# Redesigning a nanobody against RelE/StbE

A tyrosine closes the target sequence, placing a large aromatic ring at the very tip of the chain. It lies at the edge of a site made of strands, short helices and loops on the bacterial mRNA interferase RelE/StbE. All structures and binding effects described here were computed, and none was measured in a laboratory.

Target sequence: MPFEILYHPDVKLYDLQNIDKKTREKIKNVIEKRLRVAPQHYGKPLRKTLKGYWKLRVGDYRVVFKISGDEIWILGIIHRKDVY

Starting nanobody: QVQLVESGGGLVQPGGSLRLSCAASGSTFSSDSRGWYRQAPGKQRELVAHITRSGFKIYADSVKGRFTISRDNAKNTVYLQMNSLKPEDTAVYYCNEAKNLAYVLLGGPGEGYLSWGQGTQVTVSS

Predicted complex (target, then binder):
Amino acid sequence: MPFEILYHPDVKLYDLQNIDKKTREKIKNVIEKRLRVAPQHYGKPLRKTLKGYWKLRVGDYRVVFKISGDEIWILGIIHRKDVY
Amino acid sequence: QVQLVESGGGLVQPGGSLRLSCAASGSTFSSDSRGWYRQAPGKQRELVAHITRSGFKIYADSVKGRFTISRDNAKNTVYLQMNSLKPEDTAVYYCNEAKNLAYVLLGGPGEGYLSWGQGTQVTVSS
Repeated sequence: MPFEILYHPDVKLYDLQNIDKKTREKIKNVIEKRLRVAPQHYGKPLRKTLKGYWKLRVGDYRVVFKISGDEIWILGIIHRKDVY
Repeated sequence: QVQLVESGGGLVQPGGSLRLSCAASGSTFSSDSRGWYRQAPGKQRELVAHITRSGFKIYADSVKGRFTISRDNAKNTVYLQMNSLKPEDTAVYYCNEAKNLAYVLLGGPGEGYLSWGQGTQVTVSS
């Protein structure tokens, strides 16, 4: 069953704007392809103290998202080097 | 640079309430996320709550329903209302600023996270 992908306003206004256009479109395509149909297959849970929060690796980027019913909220996108 | 100053800690009986405040001064990131971590003796620092500039909130499961985070962007201040306090809430509470929520959620506090207050002690004891 496909999920509805929703981007948090802060992601649209800030996270994505810090990424070049070509890479931005690649990341969005991977999110739409993978998370719409199998978010729990492609994603990994963040930690047990934050139930419902997940991460997805897209090349050199990490995408954090929340699964809520039939919706997936994209909450952040950052480069792997900025994570640690 | 941003400077963070916590206030509102103290000693309280179980079941009581406290309100923590964190005032920020100086430059801030345009998409900042602010909130609270805590560290009890002998334990690692753990996330309590964070709130984005646009008002999106996250809470650790252990405090959901008891704690409420809020922010007043005009005053550059973030608040943590702590209700129904328990002895296990005893800790030093640290105010924190991160570039965005992804840094908080991924749990990697390295050089890209950002500013920390000096902490305020909360003690819940009868």

Numbering is sequential along each chain, rather than following an antibody scheme. The starting nanobody laid its CDR3 loop across the target's Tyr53, Val64, Leu75 and Ile78, with CDR2 beside His8 and Asp10. Each design was built from and compared with the best so far, called the incumbent. Every replacement was in the binder.

## N100Y and L101H

N100Y with L101H, both in CDR3, gave a large predicted loss and was dropped. Asn100 had hydrogen-bonded to the target's Asp15, while Leu101 only grazed its Leu75. The variant could not be placed reliably, leaving the cause unclear.

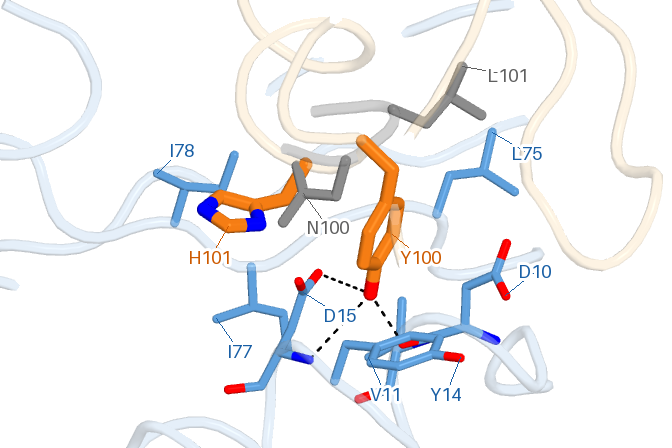
N100Y and L101H near the target's Tyr14, Asp15 and Leu75, with old side chains gray, new ones orange and target residues blue. Only one of the repeated predictions is pictured each time, with dashes for its possible hydrogen bonds; the discussion ignores those that don't recur across predictions.

## S31D and L106P

Combining S31D in CDR1 with L106P in CDR3 underperformed badly in silico, with no dependable binding geometry. Ser31 had rested against the target's Tyr14, and Leu106 against its Lys55, Val64, Ile78 and Val83. Proline may have distorted the loop, though aspartate could share the blame.

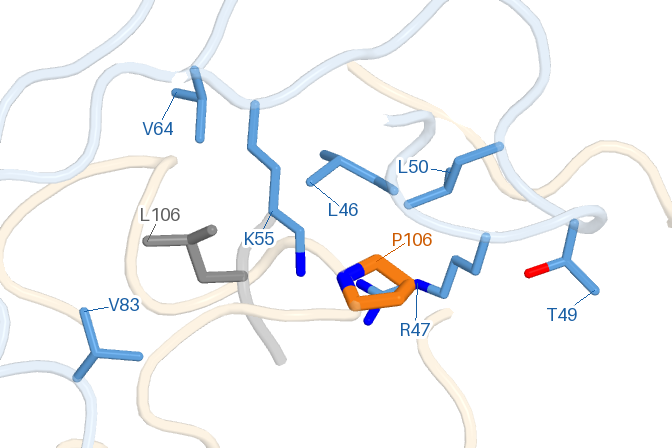
L106P laid onto the earlier pose, near the target's Lys55, Val64 and Val83.

## L105E and G110Y

The CDR3 pair L105E and G110Y also brought a large predicted loss. Leu105 had nestled among the target's Leu46, Tyr53, Val64 and Leu75, whereas Gly110 merely brushed its Tyr84. No trustworthy complex emerged, plausibly because burying a charge among nonpolar side chains is costly.

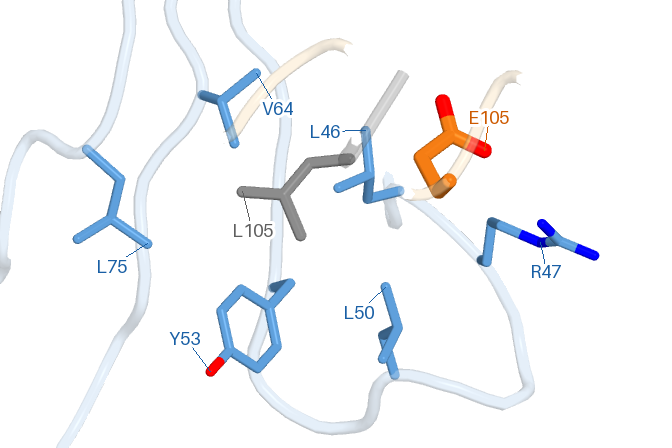
L105E among the target's Leu46, Tyr53, Val64 and Leu75.

## N100R and G110R

With N100R and G110R in CDR3, the design outperformed the starting nanobody in silico and became the incumbent. Arg100 exchanged asparagine's hydrogen bond for a salt bridge to the target's Asp15 and lay against its Tyr14, while Arg110 found no stable partner. The charge pairing may have helped, although neither replacement was tried alone.

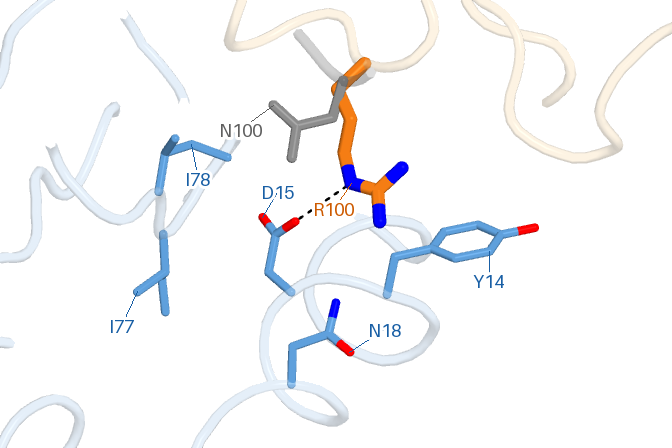
N100R beside the target's Tyr14 and Asp15.

## R100N and Y103L

R100N with Y103L, both in CDR3, produced no clear predicted change, so the incumbent stayed. The salt bridge disappeared, and position 103 moved from the target's Ile78 and Asp82 to its Val83. Contacts gained elsewhere, including a hydrogen bond from the binder's Thr52 to the target's Asp10, may have compensated.

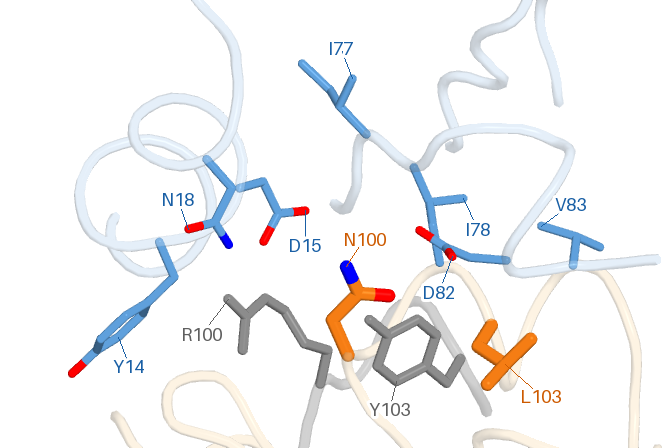
Y103L and R100N near the target's Asp15, Ile78, Asp82 and Val83.

## G107D

G107D alone delivered a predicted gain and was carried forward. Like the glycine before it, this CDR3 aspartate only skimmed the target's Arg47, now brushing Tyr84 too. Such faint contacts did not explain the result, though attraction between opposite charges was a possibility.

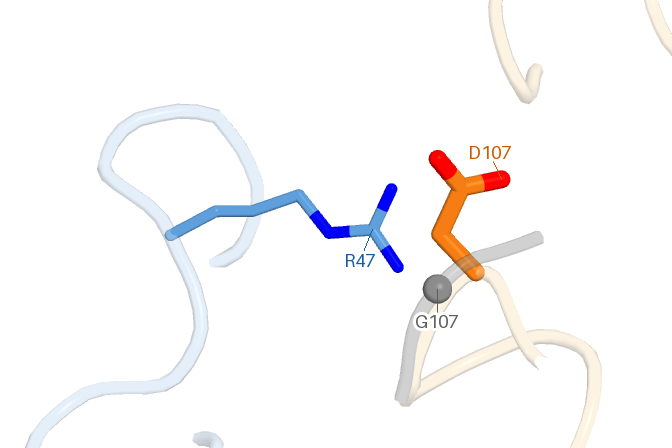
G107D beside the target's Arg47.

## S54G and L105F

S54G in CDR2 plus L105F in CDR3 underperformed the incumbent in silico. Glycine gave up serine's hydrogen bond to the target's His8. Phenylalanine kept leucine's contacts and reached the target's Leu46 and Leu50, but the binder's Val104 lost its backbone hydrogen bond to the target's Arg47, suggesting a displaced loop.

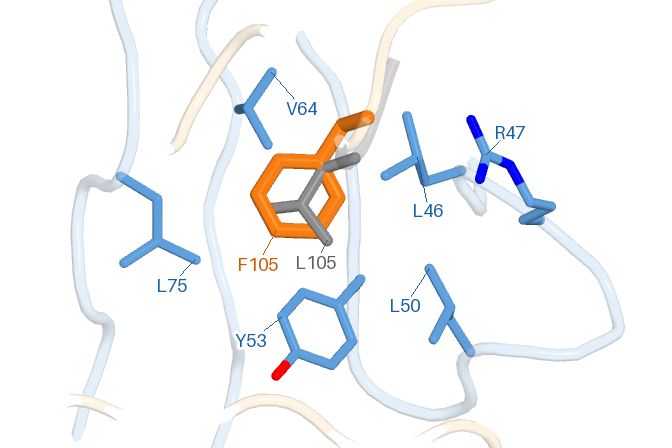
L105F among the target's Leu46, Leu50, Tyr53, Val64 and Leu75.

## P109L

The computed outcome of P109L was essentially neutral, and it was not adopted. In this part of CDR3, proline had grazed the target's Asp82 and Val83, and leucine grazed only Val83. Neither seemed to contribute much.

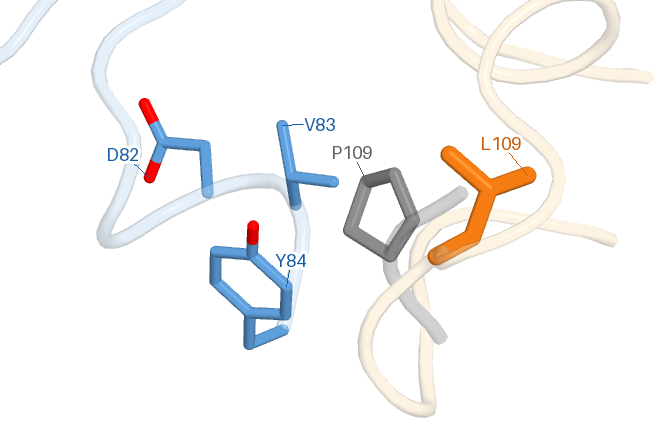
P109L near the target's Asp82, Val83 and Tyr84.

## I58F

A predicted loss followed I58F in CDR2. Isoleucine had leaned on the target's Tyr53, but the larger ring settled against its Lys66, Trp73 and Leu75. The binder's Thr52 and Ser54 lost their hydrogen bonds to the target's His8, and new contacts apparently failed to make up the difference.

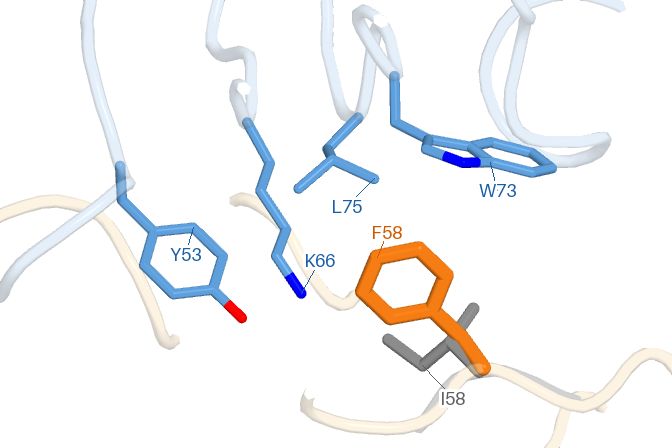
I58F near the target's Tyr53, Lys66, Trp73 and Leu75, with the old binder laid onto the new pose.

## F29Y and L105F

F29Y in CDR1 with L105F in CDR3 underperformed in silico. Position 29 had no lasting target contact before or after. Phe105 again reached the target's Leu46, and again its CDR3 neighbours lost their hold on the target's Arg47 and Ile78. The repetition suggested that the ring was too bulky.

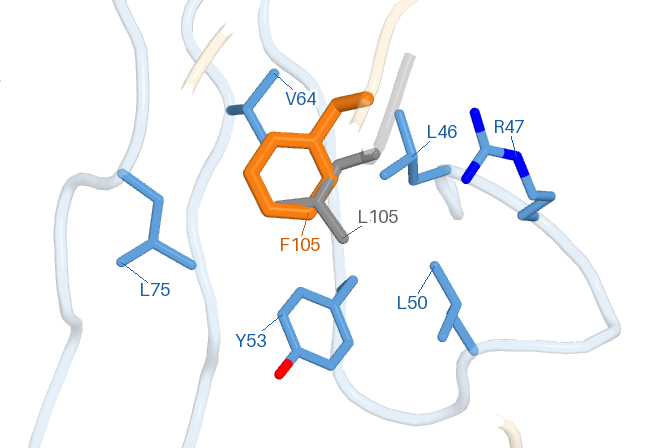
L105F near the target's Leu46, Arg47, Tyr53 and Val64.

## G108V and P109L

Together, G108V and P109L yielded a predicted gain, making this the new incumbent. Gly108 had only skimmed the target's Tyr84, but valine offered a nonpolar surface to its Val83, taking over from the binder's Leu106. Leu109 made no persistent contact. Since P109L alone had been neutral, valine probably drove this CDR3 improvement.

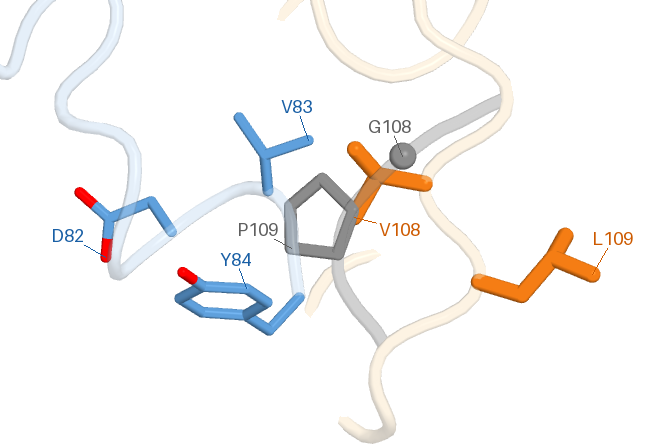
G108V and P109L beside the target's Asp82, Val83 and Tyr84.

## L106V

L106V in CDR3 came with a predicted loss. Leucine had spanned the target's Val64 and Ile78, whereas valine, a carbon shorter, reached only Ile78. Length therefore seemed to matter as well as hydrophobicity.

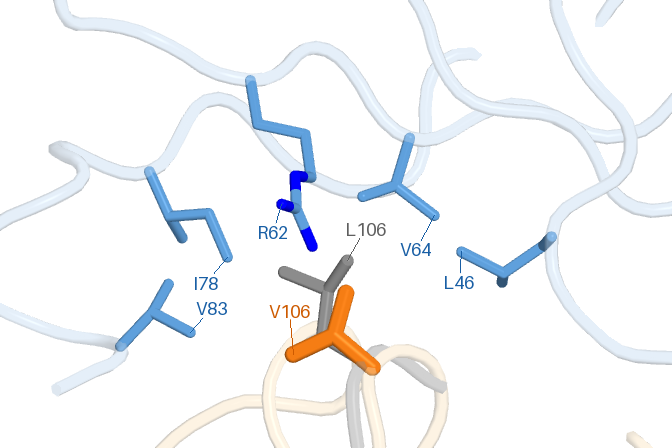
L106V near the target's Val64 and Ile78.

## F56L and Y103F

F56L in CDR2 and Y103F in CDR3 together fell far behind in silico. Phe56 had covered the target's His8, Trp73 and Leu75, but leucine retained only Leu75. The binder shifted, and position 103, now lacking its hydroxyl, left the target's Ile78 and Asp82 for Leu46, Arg47 and Leu50. Either replacement could have unseated it.

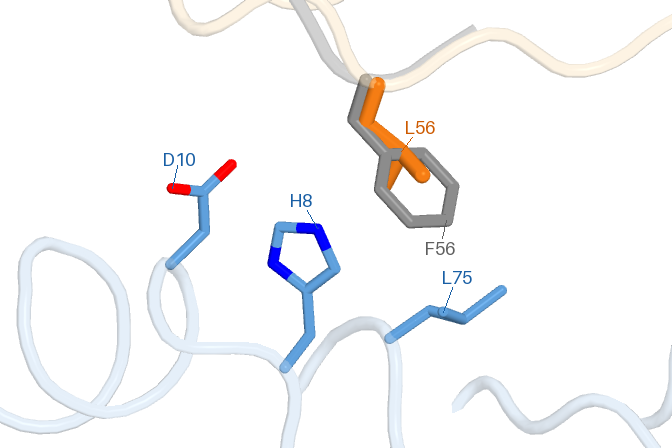
F56L near the target's His8, Asp10 and Leu75, with the old binder laid onto the new pose.

## I58F and Y113V

Pairing I58F in CDR2 with Y113V in CDR3 meant another predicted loss. Phe58 again abandoned the target's Tyr53 for Lys66, Trp73 and Leu75 as the binder moved. Valine could not reproduce Tyr113's hydrogen bond to the target's Asp82, but because I58F had already underperformed alone, the cost of Y113V remained uncertain.

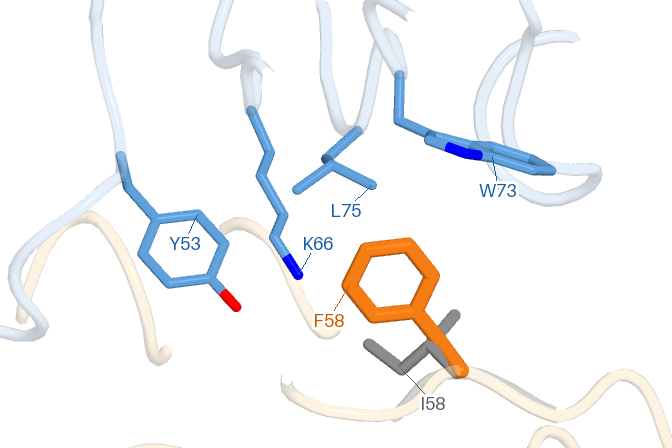
I58F near the target's Tyr53, Lys66 and Trp73, with the old binder laid onto the new pose.

## L105P and Y113N

The CDR3 replacements L105P and Y113N underperformed severely in silico, leaving the binder's position unresolved. Leu105 had contacted the target's Tyr53, Val64 and Leu75, and Tyr113 its Asp82. Both substitutes were smaller, and proline may also have bent the backbone unfavorably.

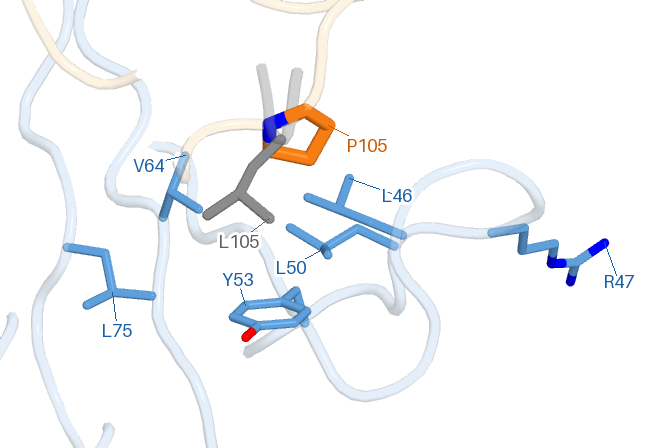
L105P among the target's Tyr53, Val64 and Leu75.

## S54F and R100F

For S54F in CDR2 with R100F in CDR3, the predicted loss was large. Ser54 had hydrogen-bonded to the target's His8, and Arg100 had paired with its Asp15. Phenylalanine could supply neither interaction, and its bulk may explain why no credible complex formed.

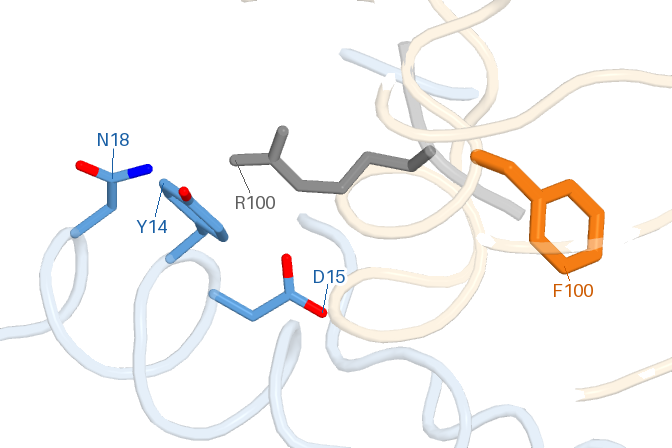
R100F laid onto the earlier pose, near the target's Tyr14, Asp15 and Asn18.

## F56S and R110H

F56S in CDR2 with R110H in CDR3 lost heavily in silico, and the binding geometry became unreliable. Serine was too small to cover the target's His8, Trp73 and Leu75 as Phe56 had. Arg110 had by then come to hydrogen-bond with the backbone of the target's Lys81 and Tyr84, so shortening it may also have hurt.

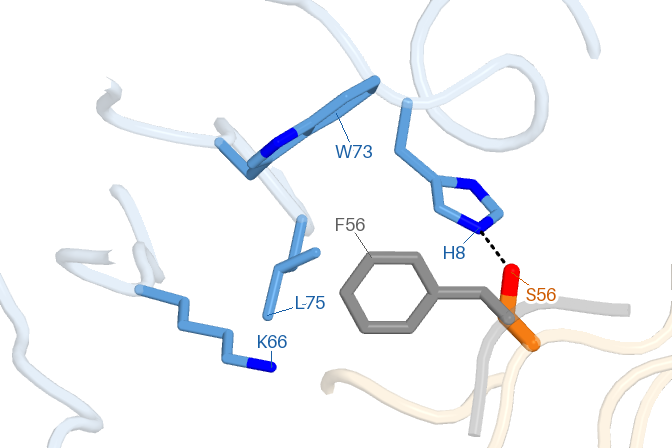
F56S near the target's His8, Trp73 and Leu75.

## The resulting nanobody

The best design carried N100R, G107D, G108V, P109L and G110R, all in CDR3. It far outperformed the start in silico, with a confidently modelled interface in which its Asp107 formed a salt bridge to the target's Arg47.

Final sequence: QVQLVESGGGLVQPGGSLRLSCAASGSTFSSDSRGWYRQAPGKQRELVAHITRSGFKIYADSVKGRFTISRDNAKNTVYLQMNSLKPEDTAVYYCNEAKRLAYVLLDVLREGYLSWGQGTQVTVSS

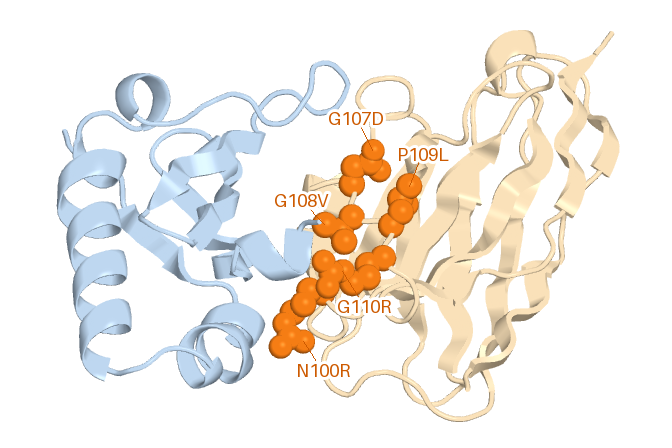
The final complex, with the target pale blue, the binder pale orange and side chains that differ from the start as orange spheres.

## What the target wants from a binder

The predictions favored closely fitted nonpolar side chains at the centre: the binder's Leu105 against the target's Tyr53, Val64 and Leu75, Leu106 across Val64 and Ile78, and Val108 on Val83. In CDR2, they favored keeping aromatic Phe56 against the target's His8, Trp73 and Leu75, and compact Ile58 on its Tyr53.

Around this core, the preferred model used complementary charges and hydrogen bonds. The binder's Arg100 met the target's Asp15, Asp107 met Arg47, Arg110 held the end of the target's backbone, Tyr113 bonded to Asp82, and small, polar Thr52 and Ser54 bonded to His8. Of these, only Asp107 was tested alone, and Arg100 could be given up alongside Y103L without clear predicted cost.

The predictions argued against shortening binder position 106 or enlarging 58. Less directly, because these changes came in pairs, they disfavored proline at 105 or 106, a charge or ring at 105, a smaller side chain at 56, and aromatics at 100.